# Side-chain swaps in a minibinder against an Rrf2 family regulator

How does a small protein grip a surface where charged and oily side chains lie side by side? Covering nonpolar groups is usually favorable, but stripping water from a nearby charge is costly unless a partner takes its place. A site on an Rrf2 family transcriptional regulator from the Rhizobium/Agrobacterium group poses this problem for a 68-residue minibinder with two helices.

Target sequence: MMDTRFSSALQIIMTVAVNERNKARSTSDTLAAKLDAKPSLVRKLVAPLMQQNILTSSEGYQGGYRLGRPAEKIYLSEIYLAVTPGKKIWATREDIPAECFISSNINEWSTKLSKEAEQALLVLLGEKSVEDAISELATIDAEKCPQARTLAS

Starting binder: SAEDDRGMTPEKLAEKRALLEEYRKKVKKLSKKIGATDDEEERRRLFQQINELLAEHDRKLREIRDRN

A model of the two together, with the target as the first chain:
Amino acid sequence: MMDTRFSSALQIIMTVAVNERNKARSTSDTLAAKLDAKPSLVRKLVAPLMQQNILTSSEGYQGGYRLGRPAEKIYLSEIYLAVTPGKKIWATREDIPAECFISSNINEWSTKLSKEAEQALLVLLGEKSVEDAISELATIDAEKCPQARTLAS
Amino acid sequence: SAEDDRGMTPEKLAEKRALLEEYRKKVKKLSKKIGATDDEEERRRLFQQINELLAEHDRKLREIRDRN
Repeated sequence: MMDTRFSSALQIIMTVAVNERNKARSTSDTLAAKLDAKPSLVRKLVAPLMQQNILTSSEGYQGGYRLGRPAEKIYLSEIYLAVTPGKKIWATREDIPAECFISSNINEWSTKLSKEAEQALLVLLGEKSVEDAISELATIDAEKCPQARTLAS
Repeated sequence: SAEDDRGMTPEKLAEKRALLEEYRKKVKKLSKKIGATDDEEERRRLFQQINELLAEHDRKLREIRDRN
């Protein structure tokens, strides 16, 4: 089963950011509808994001989620780390049957390689803010529908 | 934002941009440390340091804005 926590968190955060600009509410129910997911999944992803001041909430029935910081001060590396604690980029195999120099050592070696790969990923994700991501999505969307986007902005 | 930049001199805008870049570099460094540790208490402490950086950044920005 694919792990969609990071991509779901990105969609949640960018939806909250855009909704905030459009003066629309972002609740567990409205975000879940956008994701085609249960509100409980949204709340489970939002909890660590609130712990890290990426998202915040206001109380009451007119409340909802807001960004905890401006979009330009939230980096994608923070989101990845918050919602995928302890995740390895790839899994090791647990049922390797032979005991040769490869099978005896491949999991340790692969774990080290996975950590190196994650560091490279964090460098990449640390170059992009939520603001950068929203801008890139807008550019991609404009390229798909050029005539429809001449009035956008 | 353009509203936050109203009334800033070119020198203050340059200082603001430098502060944002400094903040980005520090967050990136802390994120690498968070990714490198399996210790949950250390992860929590490092995330808390990011929150402290934001508070420090906001204070420095207010000082730039309010300087005569």

All structures and outcomes here come from computed predictions of the interface, not from binding measurements. Each trial alters the binder and is compared with the running best, which is initially the starting design.

## Trial 1: R24W

In the binder's first helix, R24 rests on target Y75 and forms a salt bridge with target E127. What does tryptophan do here?

Prediction: The swap is predicted to impair binding and is set aside. The variant has no reliable pose, but a neutral ring cannot form the salt bridge, which may explain the loss.

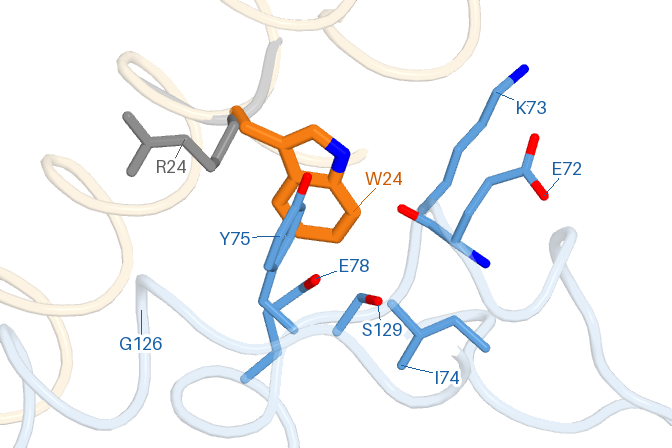
R24W is laid onto the earlier design's pose, with the old side chain gray, the new one orange and target residues, including K73, Y75 and E78, blue. Only one of the repeated predictions is pictured each time, with dashes for its possible hydrogen bonds; the description keeps to bonds found in a majority of the models.

## Trial 2: D38Y

D38, in the loop between the binder's helices, pairs with the positive charge of target K115. How does tyrosine compare?

Prediction: This is a predicted loss, so D38 stays. The variant's placement is uncertain, though giving up the charge pair is a plausible cost.

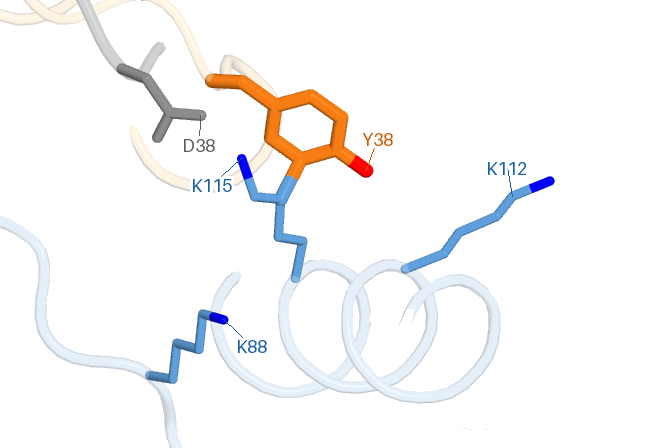
D38Y is shown with target K88, K112 and K115.

## Trial 3: R24E

What if binder R24, which touches target Y75 and pairs with target E127, becomes glutamate?

Prediction: The variant is expected to be a weaker binder, and the start remains the running best. No dependable structure emerges, but an acid here would probably repel target E127.

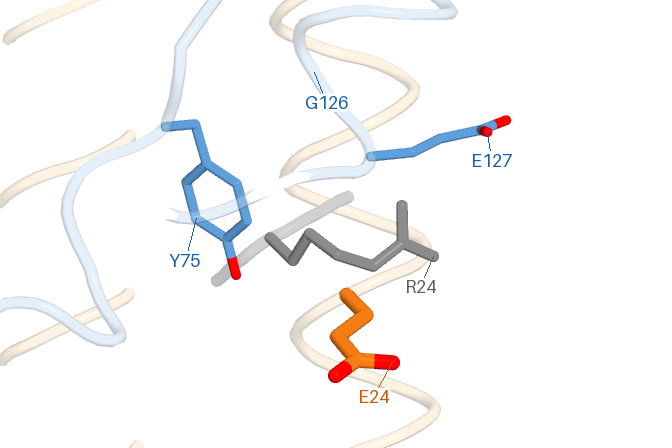
R24E appears beside target Y75, G126 and E127.

## Trial 4: L54F

L54, in the binder's second helix, lies against R69 in a target loop. What follows from making it phenylalanine?

Prediction: A large predicted gain makes this the running best. F54 keeps target R69 and also reaches target P70 and K73, although binder D58 loses its salt bridge to that lysine. The broad ring probably suits the proline and the hydrocarbon stems of the basic side chains.

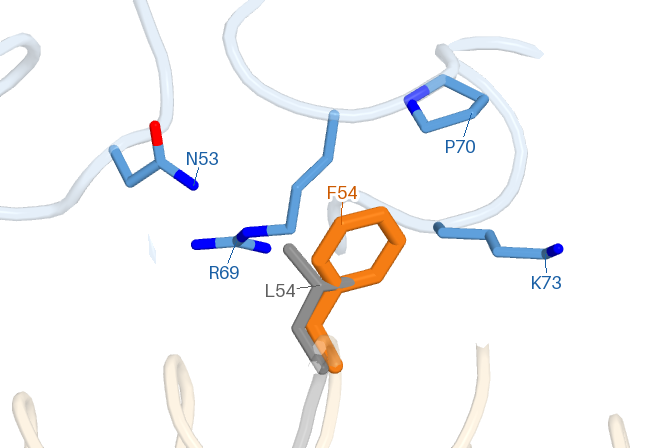
L54F is shown among target N53, R69, P70 and K73.

## Trial 5: V27I + R43Q

V27, in the binder's first helix, touches target Y75 and E78. R43, in the second, hydrogen-bonds to the backbone of target L81 and leans on target P85. How do isoleucine and glutamine fare?

Prediction: The pair is computed to be strongly unfavorable and is dropped. I27 keeps only target Y75, while Q43 makes no lasting contact. Glutamine may be too short to reach the backbone, but either swap could be responsible.

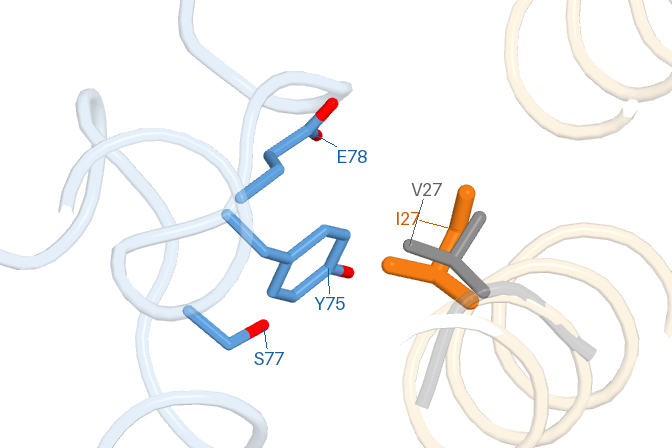
V27I is drawn with target Y75, S77 and E78.

## Trial 6: Y23Q

Y23, in the binder's first helix, lies against target K73 and Y75 and hydrogen-bonds to the lysine's backbone. What is the effect of glutamine?

Prediction: It is predicted to impair binding severely, so Y23 stays. The bound arrangement is unresolved. Glutamine can form hydrogen bonds too, but likely lacks the necessary reach and flat surface.

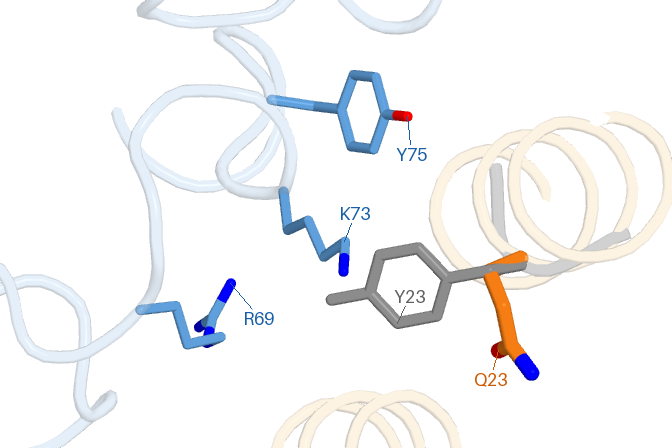
Y23Q is laid onto the earlier design's pose near target R69, K73 and Y75.

## Trial 7: G35W + H57Y

G35, in the binder's first helix, only grazes target L81, E118, Q119 and L122. H57, in the second, touches and hydrogen-bonds to target K73. What happens when both grow?

Prediction: The result is a large predicted loss, and neither swap is kept. No trustworthy pose is available. Tryptophan may crowd the target, or tyrosine may disturb the hydrogen bond; their effects cannot be separated.

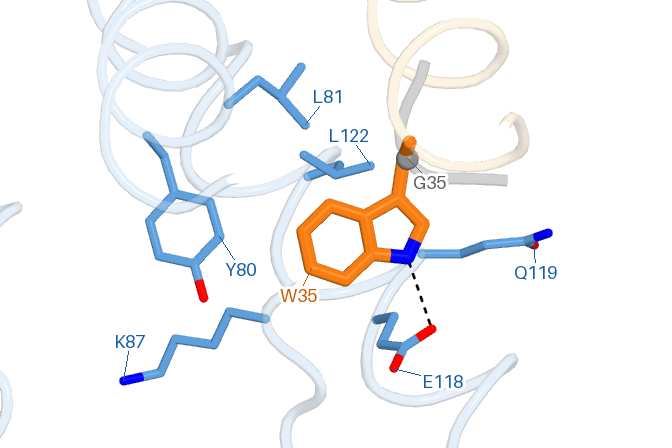
G35W is shown with target residues including L81, E118, Q119 and L122.

## Trial 8: F47E

F47, in the binder's second helix, covers target Q52, L81 and A82. How does glutamate do in its place?

Prediction: The variant is expected to be a far weaker binder and is discarded. Its position is uncertain, but a charge probably sits poorly against leucine and alanine, which cannot replace its surrounding water.

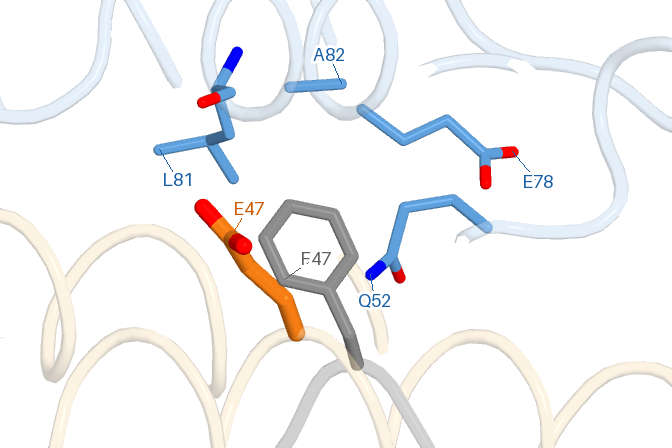
F47E appears with target Q52, E78, L81 and A82.

## Trial 9: F54Q

Binder F54 spans target R69, P70 and K73. What does glutamine change?

Prediction: The swap is computed to be highly unfavorable, so F54 remains. The new contacts cannot be assigned with confidence, though a flexible amide seems a poor substitute for the ring's packing surface.

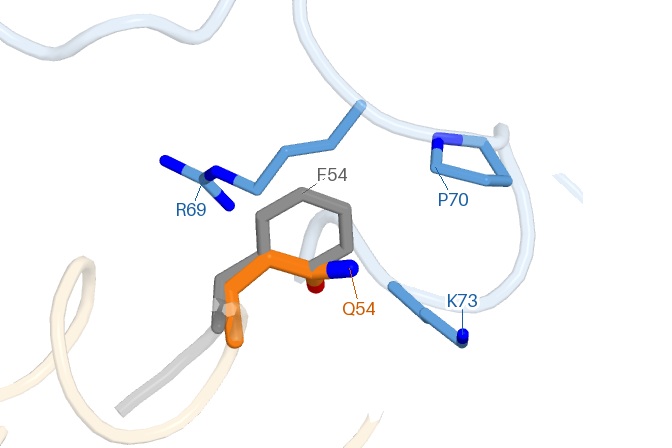
F54Q is drawn beside target R69, P70 and K73.

## Trial 10: R24K + I50W

Binder R24 contacts target Y75 and E127, while I50, in the binder's second helix, rests on target E78. What comes of lysine and tryptophan, respectively?

Prediction: Together they are predicted to impair binding and are not kept. Each new residue preserves its predecessor's contacts. Elsewhere, binder K28 gains packing against target E127, but binder V27 loses target E78 and binder K32 loses target V123. This suggests a shift of the first helix, which cannot be pinned on either swap alone.

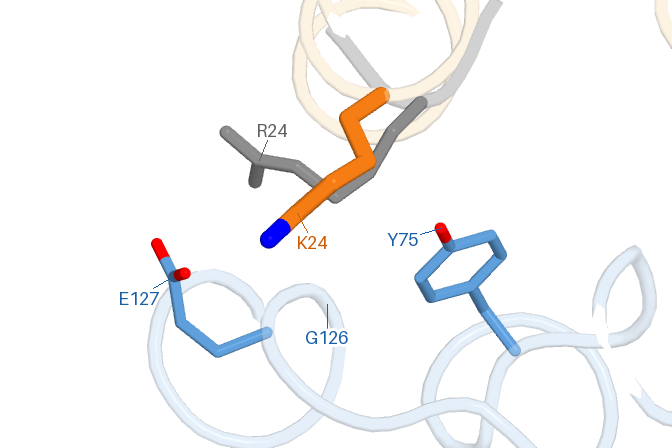
R24K is shown with target Y75, G126 and E127.

## Trial 11: K32S + I50D

K32, in the binder's first helix, touches target Q119 and V123, with a backbone hydrogen bond to the former. Binder I50 meets target E78. How do serine and aspartate compare?

Prediction: They bring a large predicted loss and are dropped. S32 adds hydrogen bonding to target Q119 but loses its packing. D50 pairs with target R69, yet sits near the like charge of target E78. Binder N51 gains contact with target Q51 and Q52, while binder R43 releases target L81 and P85. Repulsion and lost packing may together outweigh the new polar bonds.

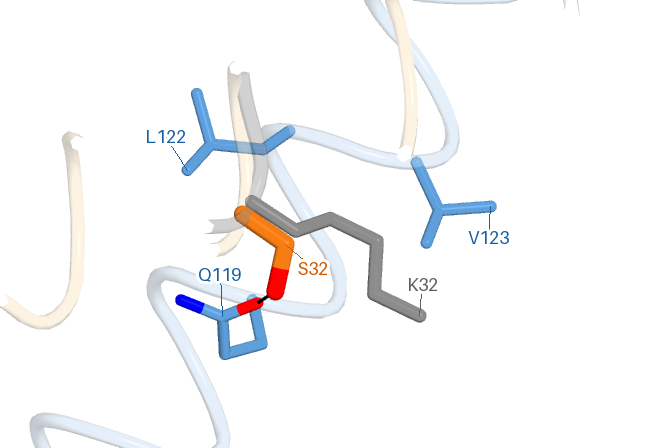
K32S appears beside target Q119, L122 and V123.

## Trial 12: F47T

What if binder F47, lying over target Q52, L81 and A82, becomes threonine?

Prediction: A much weaker binder is expected, and the running best stands. The pose is unclear. Threonine is probably too short to cover the patch, and its branching near the backbone tends to suit helices poorly.

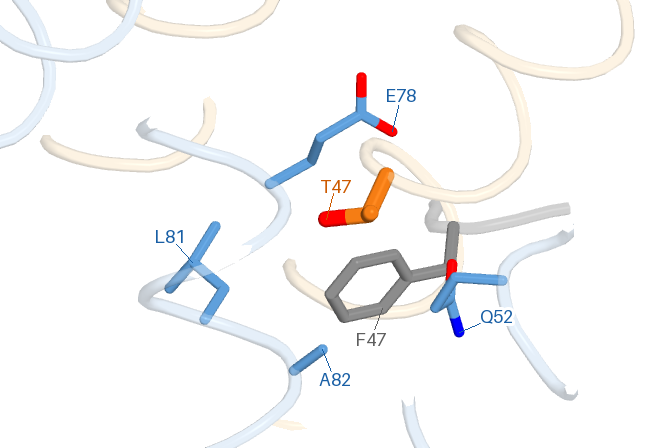
F47T is drawn with target Q52, E78, L81 and A82.

## Trial 13: F47Q

How does glutamine fare in place of binder F47, against the same target Q52, L81 and A82?

Prediction: It is computed to be unfavorable, though less so than glutamate or threonine, and F47 stays. Q47 retains only target Q52, and binder R43 loses its hold on target L81 and P85. Being neutral and fairly long may let glutamine fill part of the ring's role.

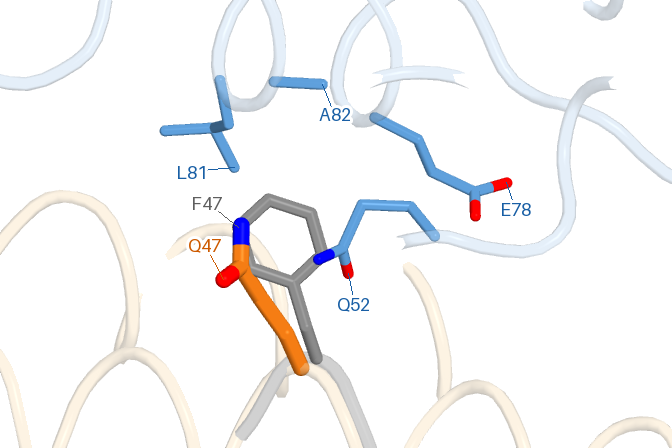
F47Q is shown near target Q52, E78, L81 and A82.

## Trial 14: K28Y + I50H

K28, in the binder's first helix, forms a salt bridge with target E127, and binder I50 touches target E78. What do tyrosine and histidine do here?

Prediction: The pair is predicted to impair binding greatly and is set aside. Without a reliable pose, contacts cannot explain the result or single out a swap.

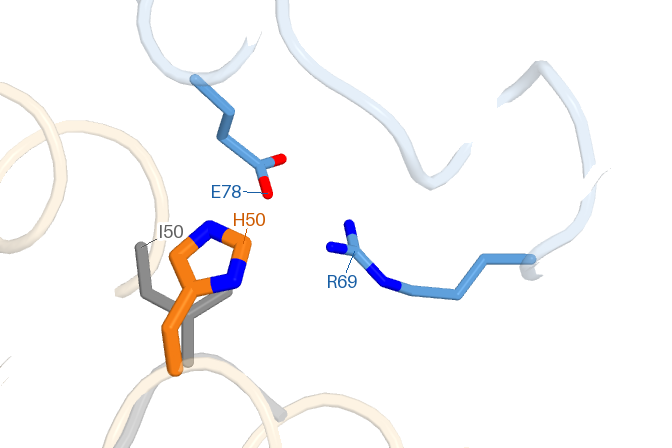
I50H is laid onto the earlier design's pose beside target R69 and E78.

## Trial 15: K32L

Binder K32 lies along target Q119 and V123, with a backbone hydrogen bond to the glutamine. What is the effect of leucine?

Prediction: It is predicted to improve binding and joins L54F in the running best. L32 preserves those contacts and adds target L122. Leucine likely matches this nonpolar stretch of target helix better than a charged side chain does.

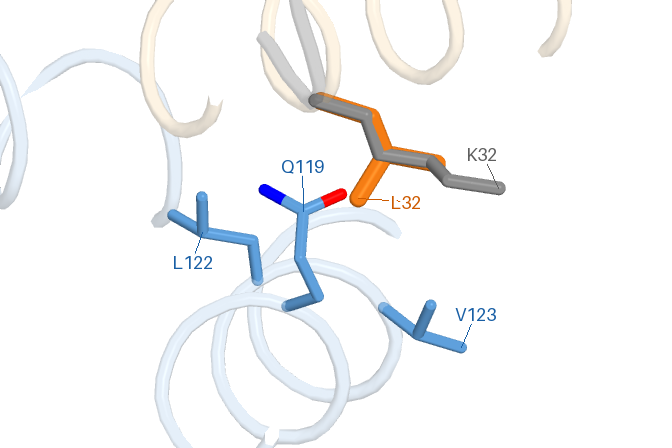
K32L is drawn with target Q119, L122 and V123.

## Trial 16: F54T

Binder F54 rests on target R69, P70 and K73. What happens with threonine?

Prediction: The predicted loss is large, so F54 is retained. T54 reaches only target R69. Binder D58 regains its salt bridge with target K73, while binder S31 loses its hydrogen bond to target S77. The restored charge pair apparently cannot make up for the ring.

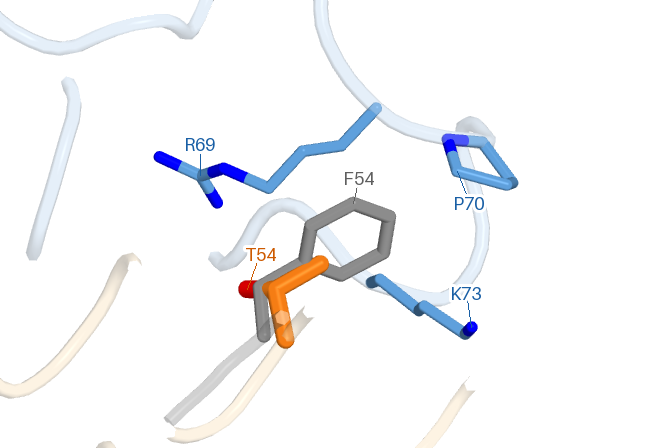
F54T appears with target R69, P70 and K73.

## Trial 17: D4E

D4, in a loop near the binder's N-terminus, has no persistent contact with the target. How does glutamate compare?

Prediction: Predicted binding is essentially unchanged, and the running best keeps D4. E4 also stays unengaged, so a longer side chain of the same charge probably matters little.

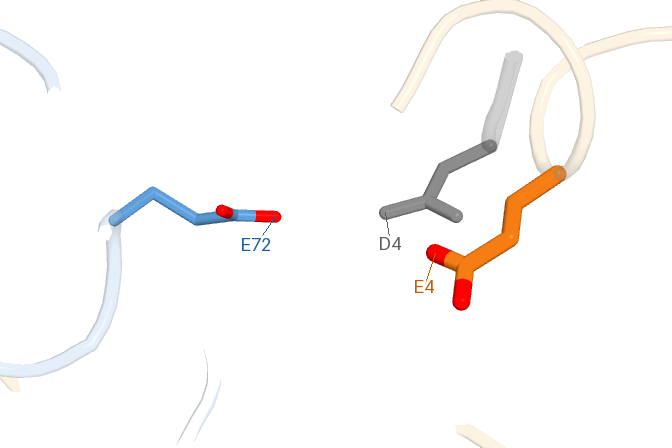
D4E is shown with target E72.

## Trial 18: K28L + R44Q

Binder K28 touches target V123 and pairs with target E127. R44, in the binder's second helix, has no consistent target partner. What do leucine and glutamine bring, respectively?

Prediction: The variant is expected to be a stronger binder and becomes the running best. L28 keeps target V123 without the salt bridge, and Q44 hydrogen-bonds to target Q51 and Q52. Binder S31 loses its bond to target S77. The benefit may come from the new amide bonding, a better nonpolar match, or both.

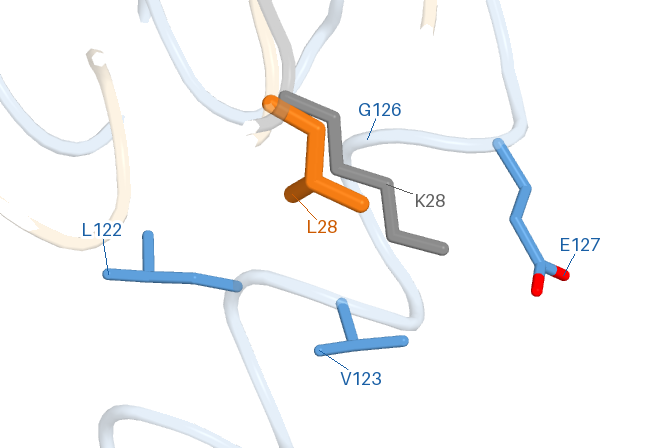
K28L is drawn beside target L122, V123, G126 and E127.

## The resulting design

The overall best carries K28L + K32L + R44Q + L54F. It is a large predicted gain over the start, and its interface is modelled with confidence.

Final binder: SAEDDRGMTPEKLAEKRALLEEYRKKVLKLSLKIGATDDEEERQRLFQQINELFAEHDRKLREIRDRN

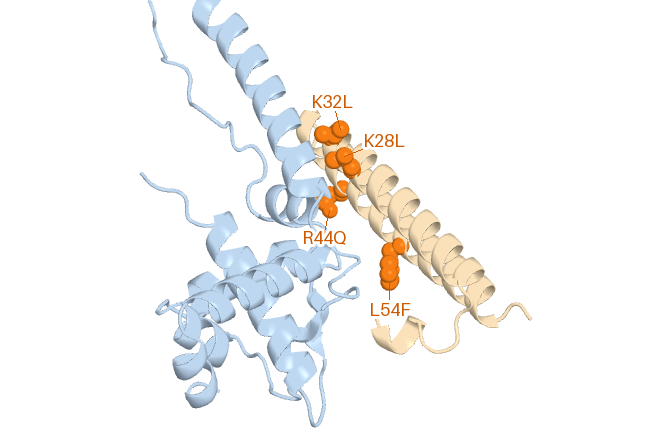
The whole final complex shows the target in pale blue and the binder in pale orange, with side chains that differ from the start as orange spheres.

## What does this target want from a binder?

The predictions favor aromatic rings at three binder positions: Y23 against target K73 and Y75, F47 over target Q52, L81 and A82, and F54 across target R69, P70 and K73. They also favor leucine at binder position 32, facing target L122 and V123. Binder L28 and Q44, one nonpolar and one hydrogen-bonding, are supported only as a pair.

At binder position 24, arginine is preferred to tryptophan or glutamate, and at 38, aspartate to tyrosine, although their starting salt bridges do not appear in the final model. Binder V27, R43, I50 and H57 also line the interface and seem worth keeping, but are changed only in paired swaps.

The predictions argue against replacing the rings with smaller polar or charged side chains, and suggest avoiding acids near target E127 and, less certainly, target E78. Overall, they favor close packing over the site's nonpolar surfaces, sometimes even at the price of a salt bridge.